# Mutating a minibinder against an actinomycete monooxygenase

The target is a monooxygenase from Actinomycetes.

Target sequence: MNAAESVGPVLHATPFARKVIAAIQDENEQVTVQDEGAYIRVLSPRICRLSRVGLEAATGVNVRFPGELEVVMSSFTGAMRLTEDDAIWQLAEDPW

Starting binder sequence: SYYFYTDADLIKVIENALEILDDPNATLEELRAAGLYFTLVLVELGDSVLMDYDEDGRPIIETDDGNPYDEEGAKKYLEEELKKLQ

Folding the sequences together gives this model.
């Protein structure tokens, strides 16, 4: 996988971030997780999707979305689209 | 739909963003954080939001209805929303 063509969030290494990672892994096929100690870099080729419903399934509780995601997200690769229902990271040249 | 349990939570996010946007010495990392805070406010108020970075690393933020926001526009928007919540 070419890192220049991968996208996704950079997360603080917390227990909640591990649930975010699990949800992303469930919704995307070729996810790379790079544990950098204080940060975890999550990368998916060309597009990375995270839904509120998927995150709630991973945590087992309701999630205040996207607010609770943003608390653990220090940065991201690609262009990010946020709604009340999902977060999508995508290569800036790709259509939404 | 809502993402905060209280207006106090939303006010805190707005104030954090404004503190950064009011600082003429804000770093790019701080401006990115302010951009994330601003996108959260926009989504809370019912928008769908696109966020990217320009060639200098500064946030580019736009709603689905095509309203672009630069730093001054975001500051004005957040000041007006803060006024409504107080």
């Amino acid at each position: 996988m070419n890192a220049a063509e991968s996208v996704g969030p950079v997360l603080h290494a917390t227990p909640f971030a591990r649930k975010v990672i699990a949800a992303i892994q469930d919704e995307n096929e070729q996810v790379t997780v790079q544990d950098e100690g204080a940060y975890i870099r999550v990368l998916s080729p060309r597009i990375c999707r995270l839904s509120r419903v998927g995150l709630e399934a991973a945590t087992g509780v309701n999630v205040r979305f996207p607010g609770e995601l943003e608390v653990v997200m220090s940065s991201f690769t690609g262009a990010m689209r946020l709604t009340e229902d999902d977060a999508i990271w995508q290569l800036a040249e790709d259509p939404w | 739909s809502y993402y905060f349990y209280t207006d106090a939570d939303l006010i805190k996010v707005i104030e954090n963003a404004l503190e950064i946007l009011d600082d003429p010495n804000a770093t790019l990392e701080e401006l990115r954080a302010a951009g994330l805070y601003f996108t959260l406010v926009l989504v809370e108020l019912g928008d769908s939001v696109l966020m990217d970075y320009d060639e200098d690393g500064r946030p580019i933020i736009e709603t689905d209805d095509g309203n672009p926001y630069d730093e001054e526009g975001a500051k004005k928007y957040l000041e007006e929303e803060l006024k409504k919540l107080q």

All structures and binding effects here are computed, not measured.

## 1. V49F

V49F probably makes a worse binder than the starting design, according to the prediction. V49, in the binder's first strand, forms a backbone-to-backbone hydrogen bond with target L82. With phenylalanine there, the binder cannot be placed reliably. Either residue could make that bond, so the ring's bulk is the likely problem. The starting design remains the current lead.

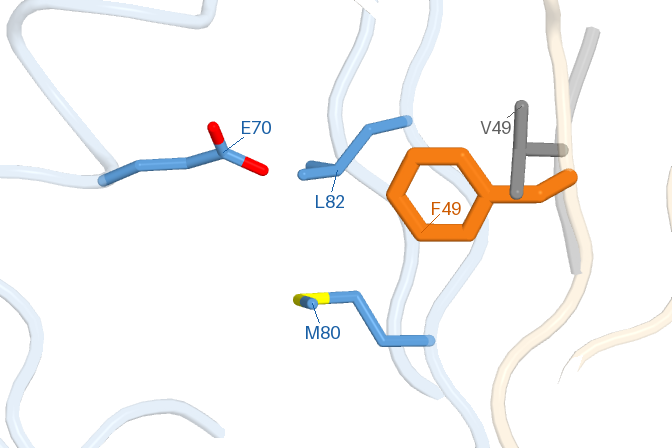
V49F with target E70, M80 and L82, showing the old side chain in gray, the new one in orange and target residues in blue. The close-ups each come from a single predicted structure, whose polar contacts are dashed; the text counts only contacts that most of the models share.

## 2. V43W

The V43W variant's modelled interaction loses strength against the current lead. V43, on the binder's second helix, nestles against target P66, L82, T83 and E84. The variant has no dependable binding geometry, which suggests that tryptophan is too large for this space.

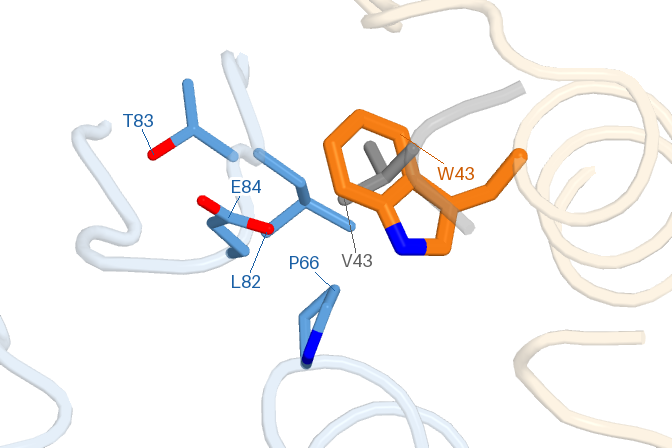
V43W with target P66, L82, T83 and E84.

## 3. V49W

V49W is a predicted loss for binding. Valine allows the strand to pair with target L82, whereas tryptophan leaves the binder's placement uncertain. Two aromatic replacements now point to limited room at this position.

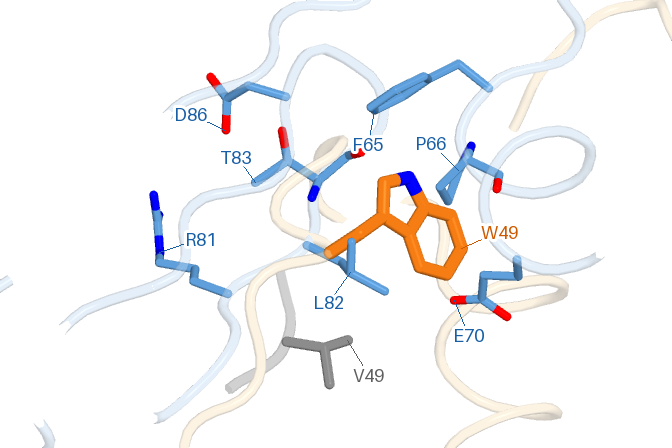
V49W, laid onto the earlier design's pose, with target F65, P66, E70, R81, L82, T83 and D86.

## 4. S48E

For the S48E variant, the computed affinity improves. S48, in the loop before the binder's first strand, only grazes target R81, L82 and T83. Glutamate forms a salt bridge with R81 and rests against T83, so its extra reach and negative charge probably both help. This variant becomes the current lead.

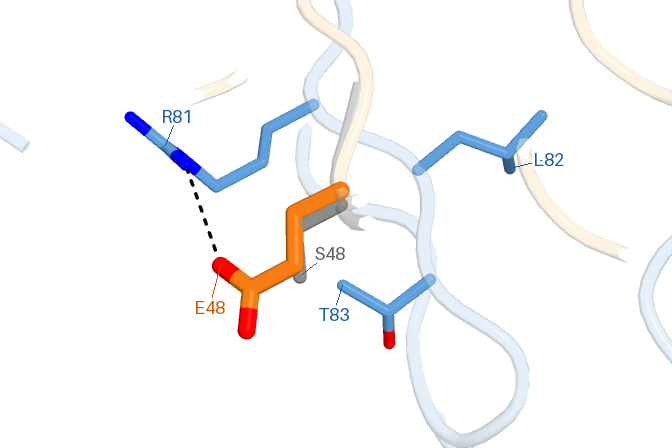
S48E with target R81, L82 and T83.

## 5. E48Q

E48Q seems to diminish predicted affinity sharply. Glutamine keeps the contact with target T83, but offers target R81 a hydrogen bond in place of the salt bridge. Because the two side chains are nearly the same size, the comparison suggests that charge is what matters here. E48 stays.

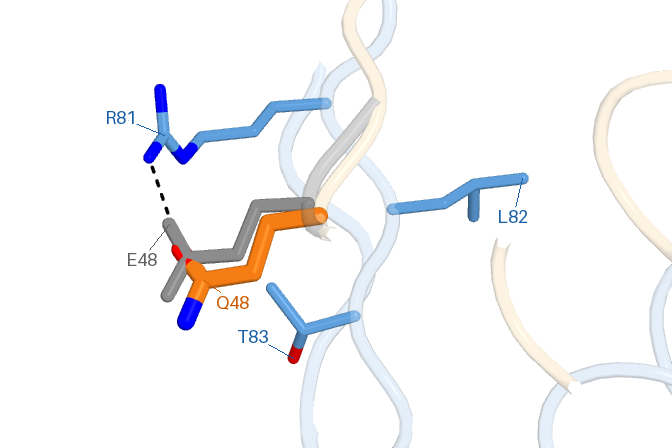
E48Q with target R81, L82 and T83.

## 6. V43E/D47A/V49F

The V43E/D47A/V49F variant's affinity is estimated to be far lower than the current lead's. In the lead, V43 sits against target P66 and L82 through E84, loop residue D47 brushes L82, and V49 pairs with the L82 backbone. The variant yields no trustworthy complex. V49F is already unfavorable alone, and a charge at 43 may add to the cost, but the contributions cannot be separated.

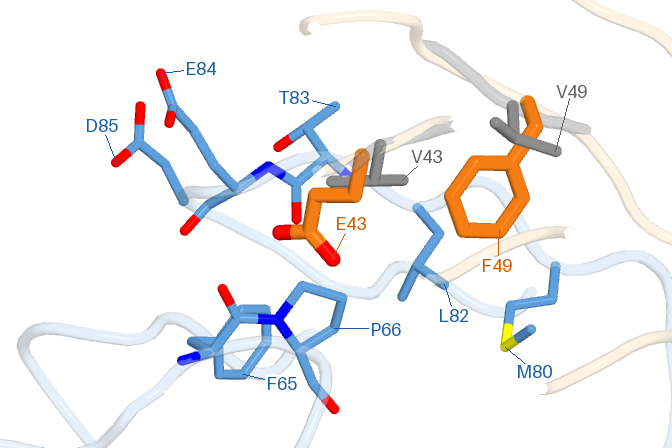
V43E and V49F, laid onto the earlier design's pose, with target F65, P66, M80 and L82 through D85.

## 7. D52Y

D52Y is computed to give a much better binder. At this position in the first strand, aspartate and tyrosine both lie against target A79, so the contacts alone do not explain the size of the gain. Plausibly, an aromatic ring covers the small nonpolar alanine better than a carboxylate, which is costly to pull out of water. The current lead now carries S48E/D52Y.

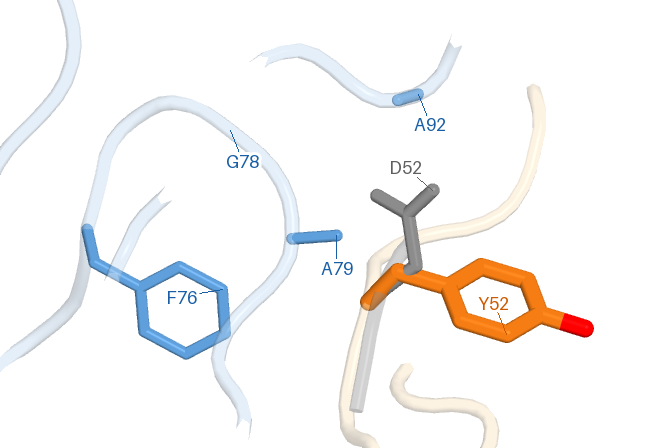
D52Y with target F76, G78, A79 and A92.

## 8. D9E/L10M/Y37M

The predicted interaction of the D9E/L10M/Y37M variant gains strength over the current lead. On the binder's first helix, E9 keeps the salt bridge that D9 makes with target R64. Neither position 10 beside it nor position 37 on the second helix touches the target consistently, before or after.

The contact changes appear in the binder's N-terminal loop: Y3 shifts its packing from target R64 to E84, and F4 settles against target R52 and R64. That adjustment may explain the gain, though no single mutation can take the credit. All three are carried forward.

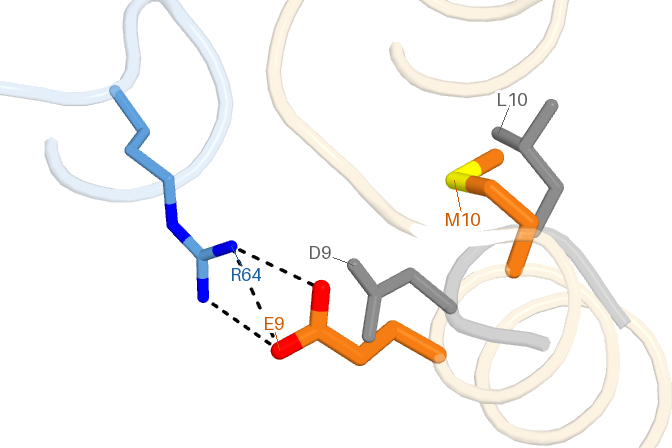
D9E and L10M with target R64.

## 9. E9D/E44D/V49A

E9D/E44D/V49A is a loss for modelled binding. D9 still forms the salt bridge with target R64, and A49 keeps the backbone bond to target L82. Shortening E44, on the second helix, removes a faint contact with target F65.

Elsewhere, binder T39 gains packing against L82, but Y3 loses its packing against target E84, and F4 loses both its contact with target R52 and its backbone hydrogen bond to R64. A looser N-terminal loop may contribute, but the responsible mutation is unclear. None is kept.

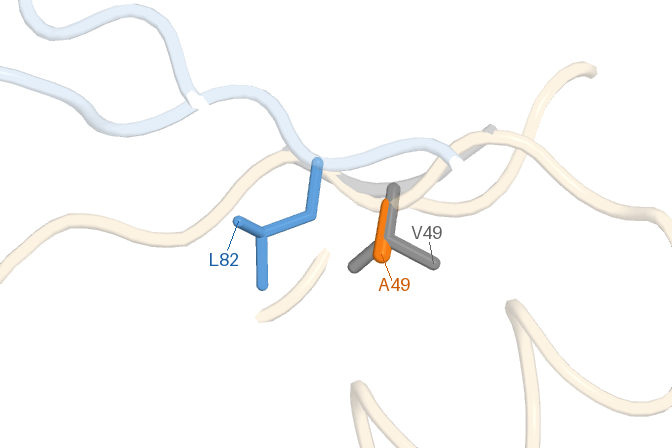
V49A with target L82.

## 10. E9T/E29L/L36D

For the E9T/E29L/L36D variant, expected affinity declines steeply, and no reliable bound arrangement emerges. Threonine cannot reproduce E9's salt bridge with target R64. On the second helix, leucine's side chain cannot replace E29's hydrogen bond to target Y39, and aspartate puts a negative charge where L36 leans on target E70 and M73. Repulsion from E70 is plausible, although any of the three mutations could be costly.

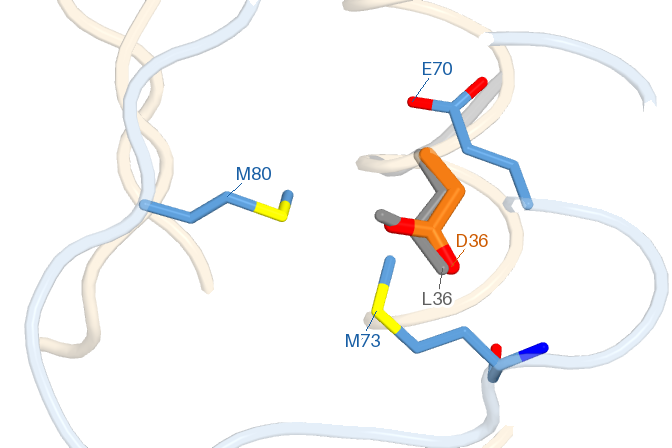
L36D, laid onto the earlier design's pose, with target E70, M73 and M80.

## 11. L50P

L50P appears to cut computed affinity severely. L50, in the first strand, lies against target W96, while proline only skims target M80 and R81. Binder E29 also loses its hydrogen bond to target Y39. Proline lacks a backbone NH and restricts the chain's geometry, so besides giving up hydrophobic contact it probably strains the strand that pairs with the target.

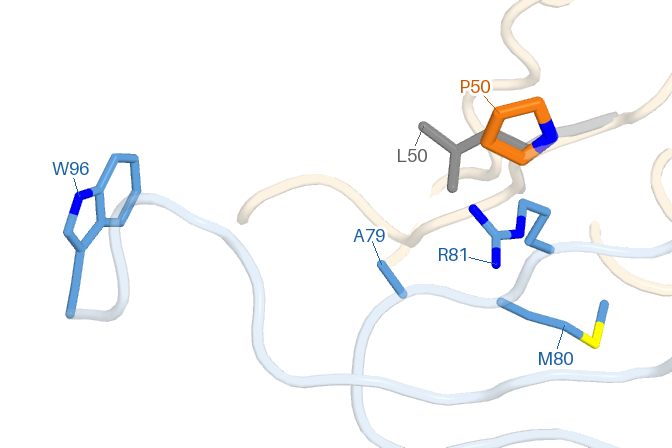
L50P with target A79, M80, R81 and W96.

## 12. L50F

The L50F variant's affinity is estimated to be close to the current lead's. Phenylalanine preserves the contact with target W96 and adds one with R81, while binder T39 picks up target L82. The position seems to accept either hydrophobic side chain, with no clear reward for the extra contacts. L50 is retained.

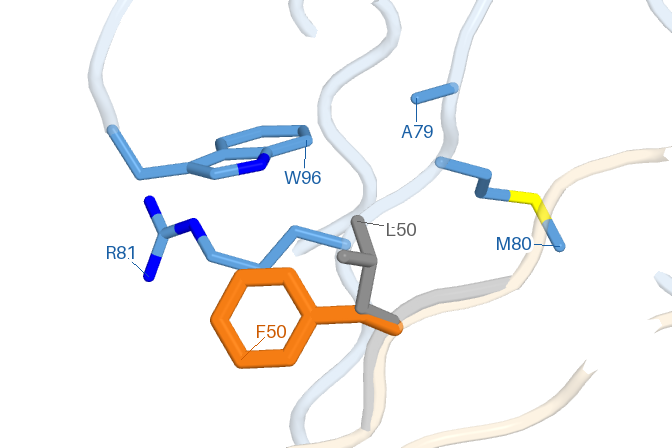
L50F with target A79, M80, R81 and W96.

## 13. M37K

M37K is probably a neutral change, going by the prediction. M37 has no consistent partner on the target, whereas lysine reaches from the second helix to form a salt bridge with target E70. However, E70 loses its packing with binder L36 and its hydrogen bond with T39. Binder Y5 and T39 gain contacts with target G67 and L82, respectively. The gains and losses may simply cancel, and M37 stays.

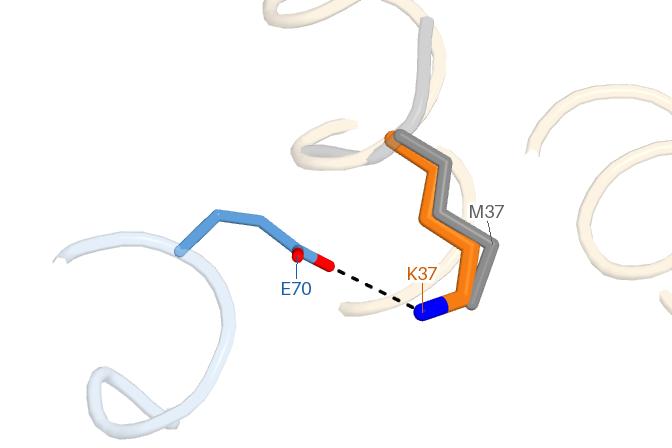
M37K with target E70.

## 14. V43N

The V43N variant's modelled interaction keeps the strength of the current lead. Asparagine holds on to target P66 but gives up valine's contacts with L82, T83 and E84. Binder F4 also loses its packing with target R52 and F65 and its backbone bond to R64.

In possible compensation, binder Y5 meets target G67, L36 meets target S74, and L40 makes a backbone hydrogen bond to target E70. Set beside V43W, this suggests that size matters more than strict hydrophobicity at 43. The lead keeps valine.

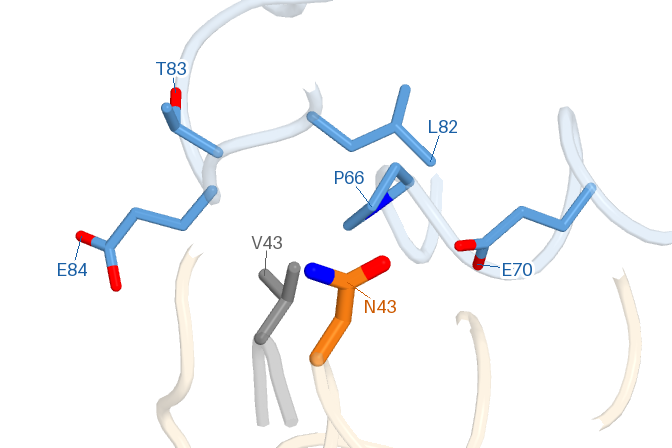
V43N with target P66, E70, L82, T83 and E84.

## 15. F4Y

F4Y is predicted to be binding-neutral. In the N-terminal loop, tyrosine keeps phenylalanine's packing against target R64 and F65 and the backbone bond to R64. Packing against target R52 becomes a hydrogen bond, and binder Y53 loses contact with target S75. The new bond may do little more than replace one to water. F4 stays.

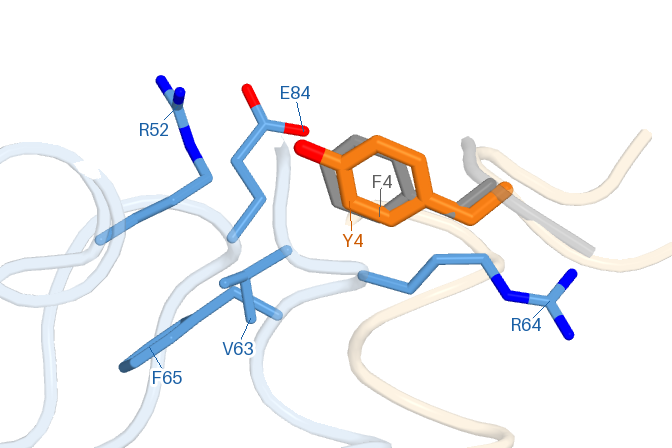
F4Y with target R52, V63, R64, F65 and E84.

## 16. L40F

For the L40F variant, predicted affinity falls a long way. L40, on the second helix, fits against target P66 and G67. Phenylalanine keeps P66, leaves G67 and reaches target L69, E70, M73 and L82, and binder T39 also gains L82.

Meanwhile, binder Y3, F4 and Y5 lose packing against target E84, R52 and R64, respectively. The larger ring may wedge the helix into a position that loosens the N-terminal loop, so more contacts at one residue need not mean a better interface. The mutation is dropped.

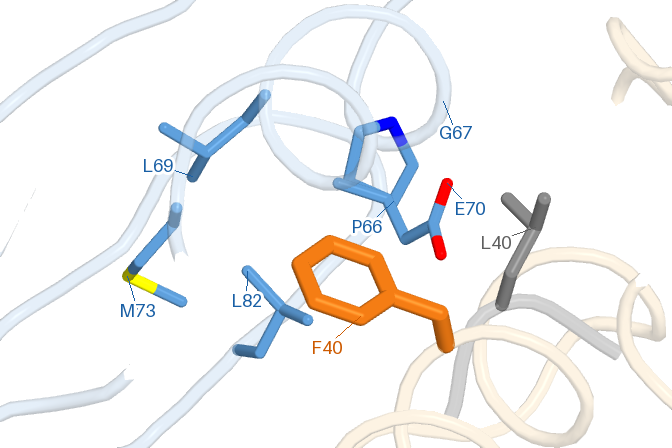
L40F with target P66, G67, L69, E70, M73 and L82.

## The final design and what the target wants

The best design overall is the variant from section 8, carrying D9E/L10M/Y37M/S48E/D52Y. It is predicted to bind far better than the start, with a confidently modelled interface.

Final sequence: SYYFYTDAEMIKVIENALEILDDPNATLEELRAAGLMFTLVLVELGDEVLMYYDEDGRPIIETDDGNPYDEEGAKKYLEEELKKLQ

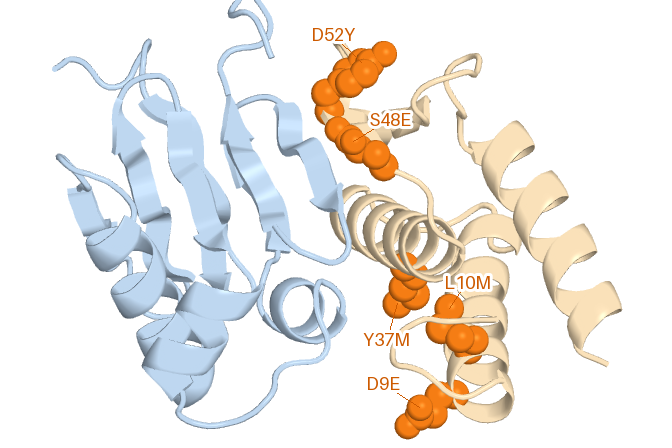
The whole final complex, with the target in pale blue, the binder in pale orange and side chains that differ from the start as orange spheres.

The predictions favor a binder strand that pairs with the target's, through backbone bonds from V49 to target L82 and from M51 to target M80. Along it, they favor valine at 49, leucine or phenylalanine at 50 against target W96, and tyrosine over aspartate at 52 against target A79, while M51 and Y53 cover target F76. Just before the strand, they prefer a negatively charged glutamate at 48, facing target R81.

On the second helix, the preferred design has leucine at 40 against target P66 and G67, and a compact residue, valine or asparagine, at 43. It also retains L36 against target E70 and M73, with hydrogen bonds from E29 to target Y39 and from T39 to E70. Near the N-terminus, an aromatic residue at 4, Y5 and an acidic residue at 9 gather around target R64. Positions 9, 29 and 36 change only in combinations, so their individual needs are less certain.

The predictions argue against aromatic bulk at binder positions 40, 43 and 49, proline at 50, and removing the negative charge at 48.